The target is a cupin type-2 domain-containing protein: MVRPGDAFAGKQGLDYFEGIATETVGSTGICMHLVTMPPGARAKAHLHETHETAIYVLSGEAHTWFGERLEEHVITRAGDMLYIPPGVPHLPANLSDAPCTAVIARTDPKGNESVLLLPELDGLVPS

The starting nanobody, numbered sequentially along its chain: QVQLQESGGGLVQAGGSLRLSCAASGQTSSIFAMGWFRQAPGKEREFVALIYWKTGRTYYADSVQGRFTISRDNAETTVYLQMNSLKPEDTAVYYCAALGSVIGGIPLDDDYWGQGTQVTVSS

The predicted pose of the binder on its target:
Amino acid sequence: MVRPGDAFAGKQGLDYFEGIATETVGSTGICMHLVTMPPGARAKAHLHETHETAIYVLSGEAHTWFGERLEEHVITRAGDMLYIPPGVPHLPANLSDAPCTAVIARTDPKGNESVLLLPELDGLVPS
Amino acid sequence: QVQLQESGGGLVQAGGSLRLSCAASGQTSSIFAMGWFRQAPGKEREFVALIYWKTGRTYYADSVQGRFTISRDNAETTVYLQMNSLKPEDTAVYYCAALGSVIGGIPLDDDYWGQGTQVTVSS
Repeated sequence: MVRPGDAFAGKQGLDYFEGIATETVGSTGICMHLVTMPPGARAKAHLHETHETAIYVLSGEAHTWFGERLEEHVITRAGDMLYIPPGVPHLPANLSDAPCTAVIARTDPKGNESVLLLPELDGLVPS
Repeated sequence: QVQLQESGGGLVQAGGSLRLSCAASGQTSSIFAMGWFRQAPGKEREFVALIYWKTGRTYYADSVQGRFTISRDNAETTVYLQMNSLKPEDTAVYYCAALGSVIGGIPLDDDYWGQGTQVTVSS
């Protein structure tokens, strides 16, 4: 059992807790993290080459653009679940005035091993 | 914060070669990837090449694949772009970038950019 502490300040205001991973509990197939995206936070376009991602929103809302040209768009709010297959380009952002906190699970036990940046896609979503 | 210094640009005849260098300094421990972008007059900045710092894996834009090679110095936080078989359409300002941190599988939008170096390819 792992429990987050009080000190979760992440870089540039992104709060992060590496709850379940090889590095924390010796997991071999999965990870599970808590992430808080502050208002206005935007990630880069990326995909996870071989790993599935599941997201559960605890509070707030998040926007996710996805697809080969980021042509699809979804908004997730507290209580919503999002599945992202391996190899699907996506760009998450919090466009709201409130923090968005979510649980992120992935079939990547080391948490970030499969990230592929897609610099050609970053400009397709207006900031 | 990270500071980037490019060097190696210049004038070269078509078919020639140049090697660009980019030295990174400052808080370099969080760099996930480094790369090269370019901007020709009247065009948007475009991706050229990328190298992941942890694995050394590389990626190239289609327009430069097979002609350009990105590499890094293991002892220094420095990347290189070897540009061979240069064409007039490769004429641009080339920018080095240190591409954002990845935290929990989320690549942050916190890139650092160099000042740029001019590459001019004459016919």

Every effect comes from comparing predicted complexes, so structures and outcomes alike are computed, not measured.

## Round 1: P107T and L108A

This pair scores below the starting design, which remains the incumbent. In CDR3, Pro107 shares a backbone hydrogen bond with target Lys44 and rests against Lys44, His46 and Leu117, while binder Leu108 covers target Leu14. Threonine and alanine only graze the surface, and new contacts with Lys44 from elsewhere in the loop apparently cannot compensate.

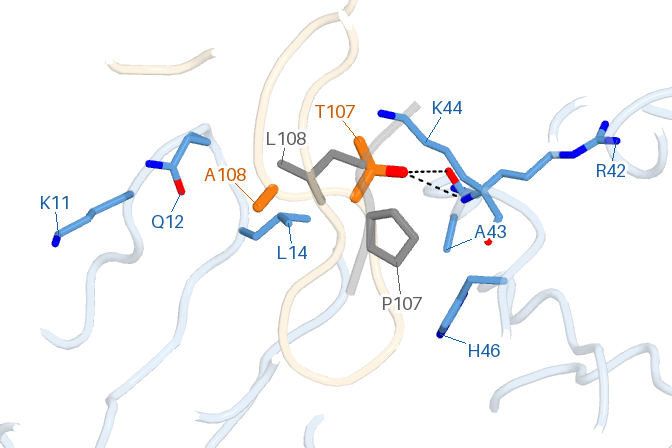
P107T and L108A near target Leu14, Lys44 and His46, with old side chains gray, new ones orange and target residues blue. Only one of the repeated predictions is pictured each time, with dashes for its possible hydrogen bonds; the discussion ignores those that don't recur across predictions.

## Round 2: G100A and L108G

Predicted binding is far weaker with these swaps. Binder Gly100 has no steady contact to lose, but glycine at 108 removes the side chain that meets target Leu14. The variant cannot be placed reliably, so the cause stays uncertain.

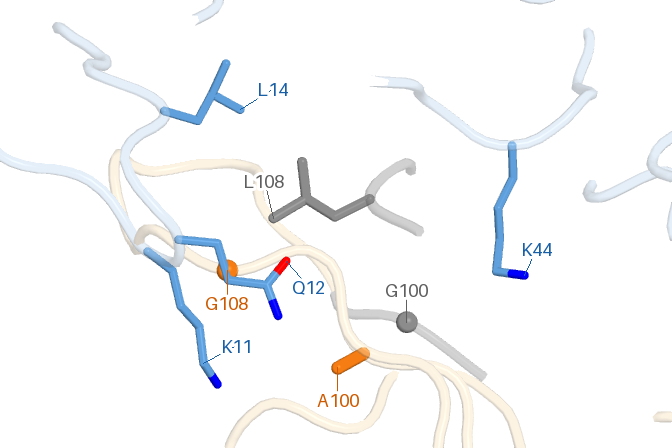
G100A and L108G laid onto the incumbent's pose, near target Leu14 and Lys44.

## Round 3: S101E and P107H

The predicted effect is strongly negative, and no dependable binding mode emerges. Binder Ser101 has no regular partner, whereas Pro107 has several. Since proline also restricts the backbone, replacing it may cost both packing and loop shape, as in round 1.

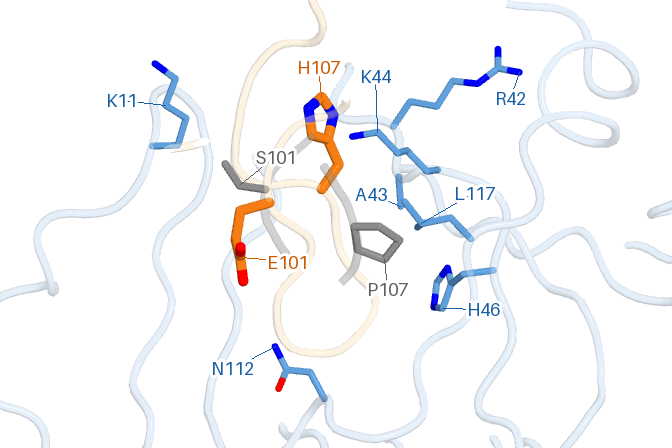
S101E and P107H near target Lys11, Lys44, His46 and Leu117.

## Round 4: F32Y and G104M

These swaps are predicted to stabilize the complex, and both carry forward. In CDR1, Tyr32 keeps phenylalanine's contacts with target Val115 and Leu117 and adds a hydrogen bond to the Val115 backbone. In CDR3, Met104 retains glycine's backbone bond to target Arg106, adds others to His33 and Asn112, and lays a flexible side chain across Tyr16, Glu18, His33 and Val35. Either swap could supply the gain.

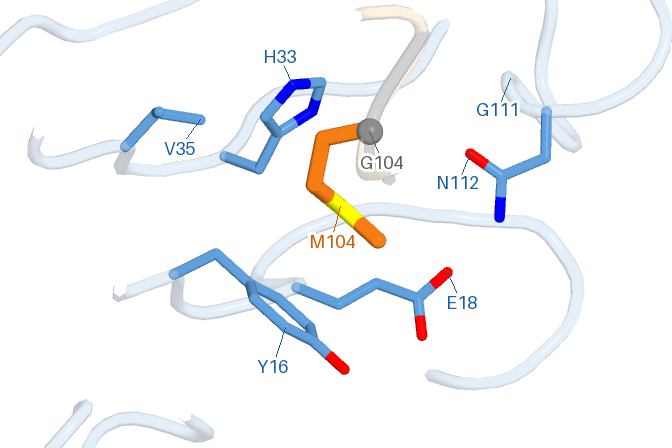
G104M beside target Tyr16, Glu18, His33 and Val35.

## Round 5: Y52M and Y59W

This CDR2 pair is computed to be unfavorable. Binder Met52 still lies against target Leu116 and Leu117 but lacks tyrosine's hydrogen bond to the Leu117 backbone. Binder Trp59, replacing a largely unengaged tyrosine, merely brushes target Leu118 and Pro119. The missing bond is a plausible cause.

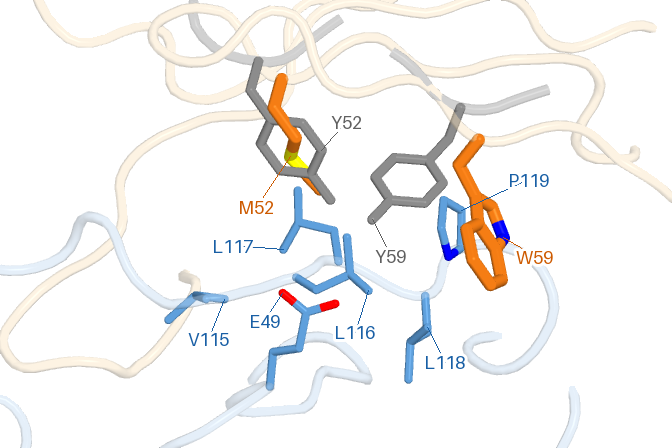
Y52M and Y59W along target Leu116 to Pro119.

## Round 6: Y32G and V102I

The variant scores far below the incumbent and has no trustworthy pose. Glycine strips away the ring and hydroxyl with which binder Tyr32 holds target Val115. Isoleucine also adds bulk where binder Val102 meets target Asn112 and Val115, so both may contribute.

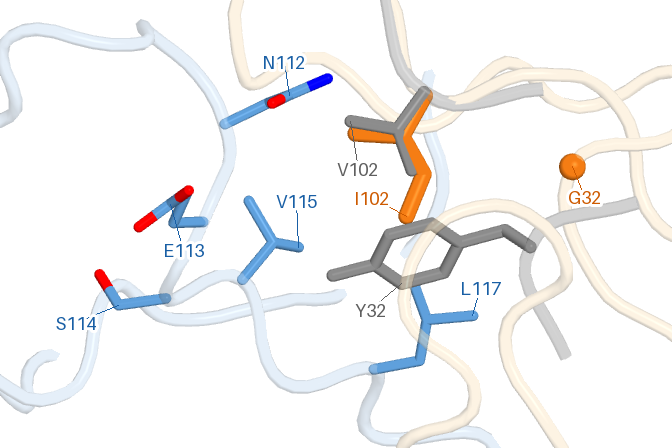
Y32G and V102I near target Asn112, Val115 and Leu117.

## Round 7: G105E and I106F

Together these are predicted to destabilize the complex. Binder Glu105 trades glycine's backbone bond to target Asn112 for hydrogen bonds to His46, His48 and His90 and a salt bridge with Arg106. Binder Phe106 reaches beyond target Val35 to Leu14, Met37 and Ile104. However, the pose shifts, and binder Val102 and Ile103 lose some of their packing. Attractive new contacts may not repay the disturbance to their neighbors.

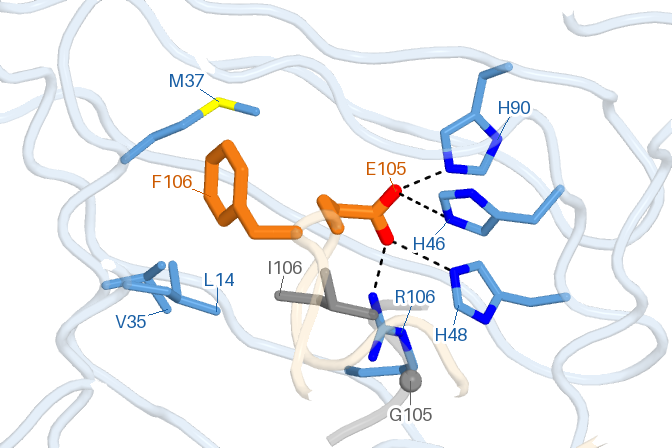
G105E and I106F near target Val35, His46 and Arg106, with the old binder laid onto the new pose.

## Round 8: S30N and I106A

Predicted binding is much weaker. Binder Ser30 only skims target Lys11 and Gln12, so suspicion falls on trimming binder Ile106, which sits against target Val35. Without a reliable structure for the variant, this remains a guess.

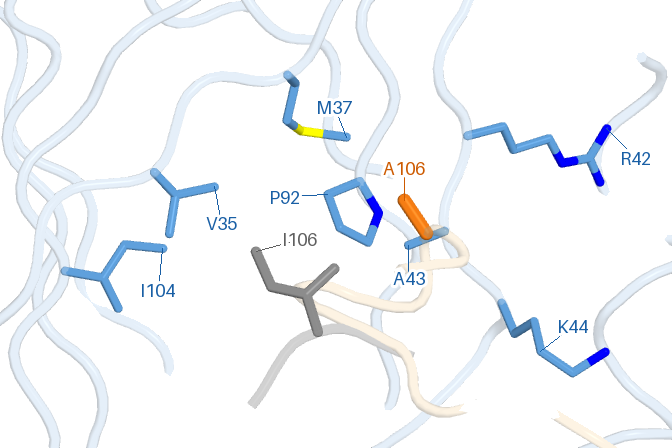
I106A laid onto the incumbent's pose, near target Val35, Met37 and Ile104.

## Round 9: Y32F and I103L

These swaps score below the incumbent. Without the hydroxyl, binder Phe32 loses its hold on target Val115 and keeps only Leu117. Binder Leu103 retains target Leu14 and Tyr16 but lets go of Lys11. Details as small as a hydroxyl or a branch point seem to matter here.

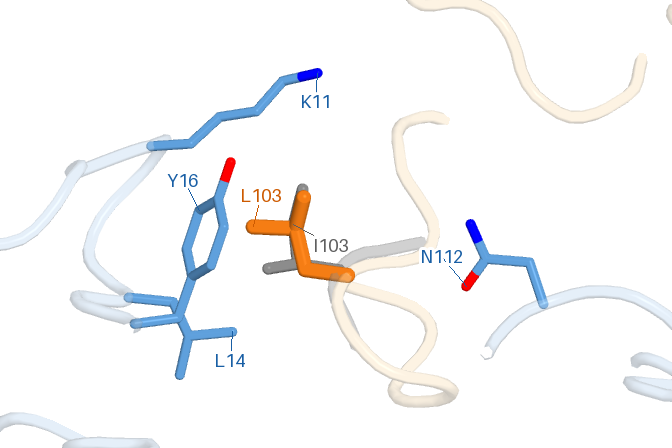
I103L beside target Lys11, Leu14 and Tyr16.

## Round 10: Y32T and Y52W

The combination is computed to be highly unfavorable, leaving the nanobody's placement unresolved. Both binder tyrosines hydrogen-bond to the target backbone, at Val115 and Leu117 respectively. Threonine is probably too short to substitute, and tryptophan presents its donor in a different geometry.

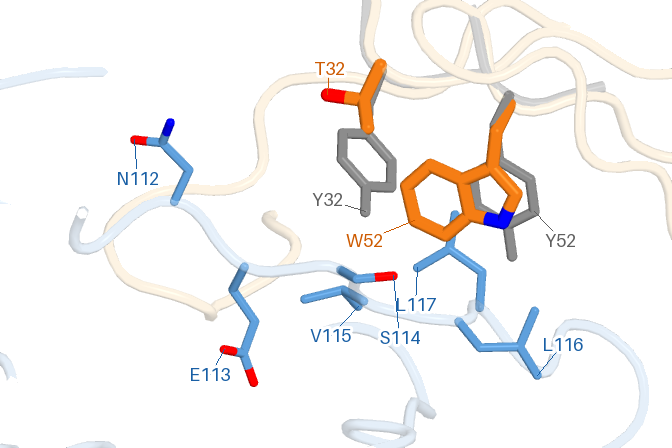
Y32T and Y52W along target Val115, Leu116 and Leu117.

## Round 11: L99Y and S101D

Predicted binding is stronger, and this variant becomes the incumbent. Binder Tyr99 keeps leucine's contact with target Leu117 and also reaches Lys44. Binder Asp101 exchanges serine's hydrogen bond to target Gln12 for a salt bridge with Lys11. Further along, binder Asp109 gains bonds to target Arg42 and Lys44. Broader packing and charge pairing may both help.

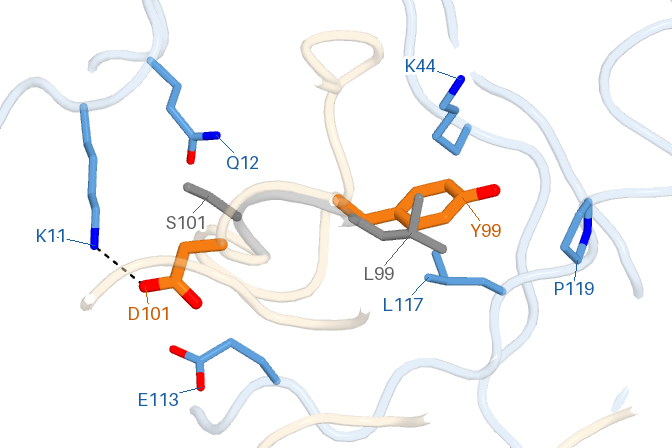
L99Y and S101D near target Lys11, Lys44 and Leu117.

## Round 12: Y32I and L108F

A large negative effect is predicted. Binder Ile32 no longer engages the target, giving up tyrosine's contacts with Val115 and Leu117. Binder Phe108 keeps target Leu14, leaves Gln12 and spreads onto Met37 and Ala41 through Ala43. Losing Tyr32 is the likelier problem, although the larger ring at 108 is not tested alone.

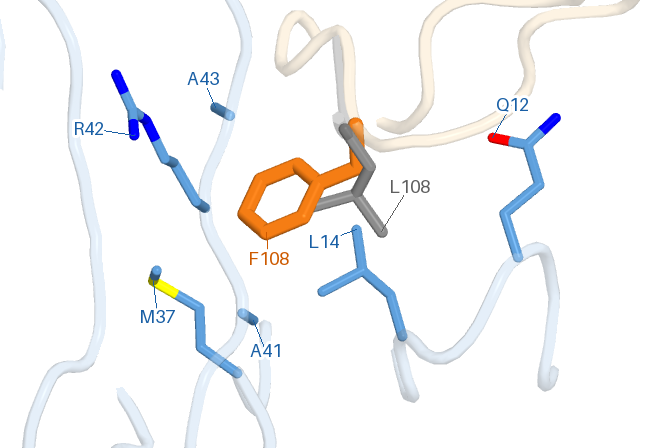
L108F among target Leu14, Met37, Ala41, Arg42 and Ala43.

## Round 13: Y99R and V102A

This pair is predicted to destabilize the complex severely, and no credible pose remains. Arginine at binder position 99 would bring positive charge near target Lys44, while alanine at 102 would offer less surface to target Val115. Both explanations are inferred from the incumbent's structure.

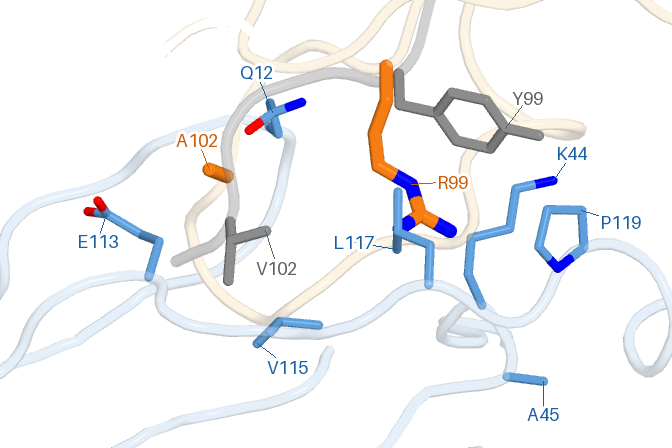
Y99R and V102A laid onto the incumbent's pose, near target Lys44, Val115 and Leu117.

## Round 14: D109G and D111Y

The variant scores above the incumbent and replaces it. Both binder aspartates give up salt bridges with target Lys44, and Asp109 also gives up its bonds to target Arg42. Instead, Gly109 hydrogen-bonds to that lysine through its backbone and Tyr111 leans against it, while binder Asp110 supplies a salt bridge. Perhaps one acidic partner suffices, leaving lysine's long hydrocarbon stem better served by a ring. New CDR2 contacts with target Leu118 and Pro119 may also help.

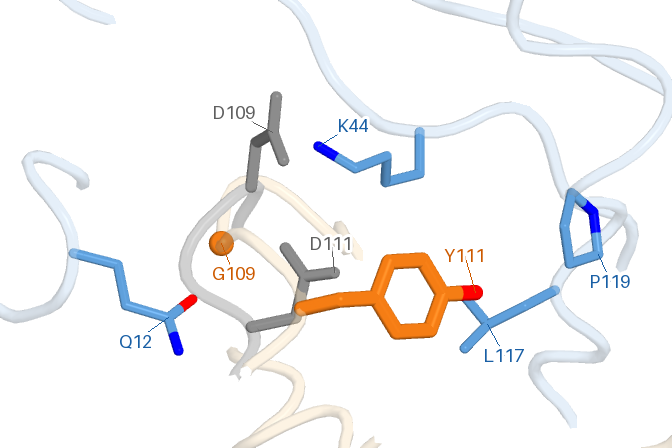
D109G and D111Y near target Lys44 and Leu117, with the old binder laid onto the new pose.

## Round 15: D110M and Y111G

With these swaps, predicted binding is far weaker. Binder Met110 cannot form aspartate's salt bridge with target Lys44, and Gly111 has no ring to set against it. The bond from binder Gly109 disappears too, suggesting that this cluster around the lysine is important.

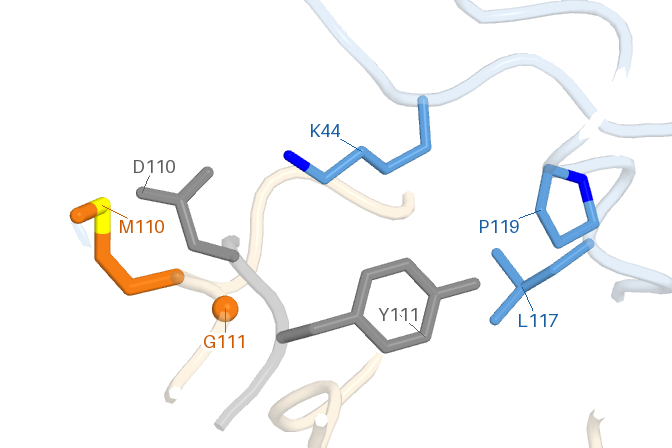
D110M and Y111G near target Lys44, Leu117 and Pro119.

## Round 16: Y59R and L108I

The predicted effect is about neutral, so the incumbent stays. Binder Arg59 replaces tyrosine's hydrogen bond to target Glu120 with a salt bridge, moves from Leu118 to Leu116 and bonds to the Leu117 backbone. Binder Ile108 keeps target Ala41 through Ala43 while trading Leu14 for Gln12. These may be even exchanges, or opposing effects that cancel.

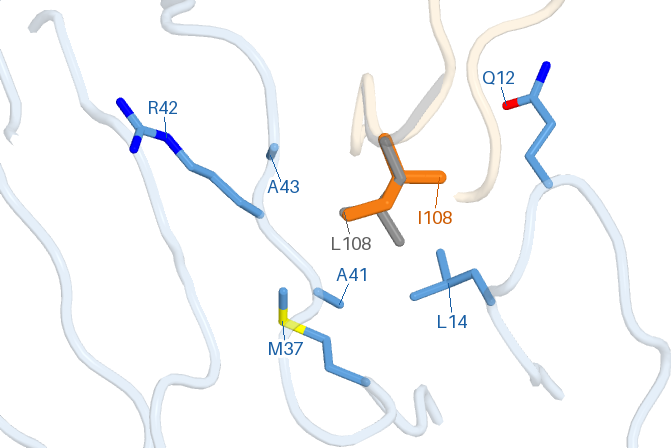
L108I among target Gln12, Leu14 and Ala41 through Ala43.

## What this target wants

The best design is that of round 14, which scores far above the start and carries F32Y, L99Y, S101D, G104M, D109G and D111Y: QVQLQESGGGLVQAGGSLRLSCAASGQTSSIYAMGWFRQAPGKEREFVALIYWKTGRTYYADSVQGRFTISRDNAETTVYLQMNSLKPEDTAVYYCAAYGDVIMGIPLGDYYWGQGTQVTVSS

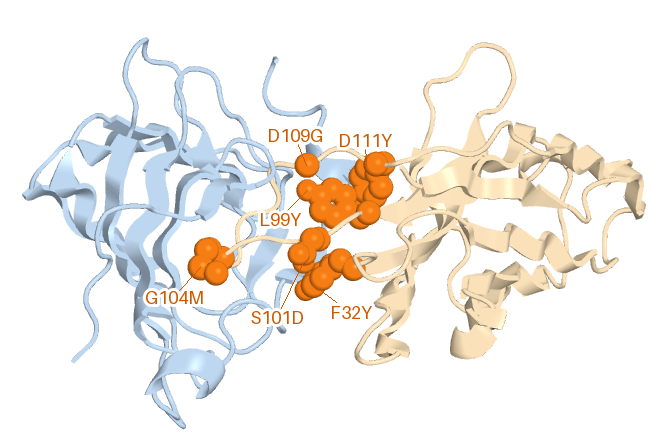
The final complex, with the target pale blue, the binder pale orange and side chains that differ from the start as orange spheres.

Because all swaps come in pairs, individual preferences are inferences. The predictions favor tyrosines at binder positions 32 and 52, combining packing with hydrogen bonds to the backbone of the target's Val115 to Leu117 strand. Nearby, binder Phe37, Phe47 and Leu50 cover target Pro119, and binder Arg57 pairs with target Glu49.

In CDR3, they favor a closely fitted hydrophobic run: Val102 on target Val115; Ile103, Met104 and Ile106 over target Leu14, Tyr16 and Val35; then Pro107 and a leucine, or perhaps isoleucine, at 108. Target Lys11 suits an acid at binder position 101. Target Lys44 is best surrounded by binder Tyr99, Pro107 and Tyr111, with the Gly109 backbone and Asp110 as polar partners.

The predictions argue against replacing binder Tyr32, Tyr52 or Pro107, shrinking the loop's hydrophobic side chains, adding bulk at 105 and 106 together, and either stripping target Lys44 of its partners or placing positive charge beside it.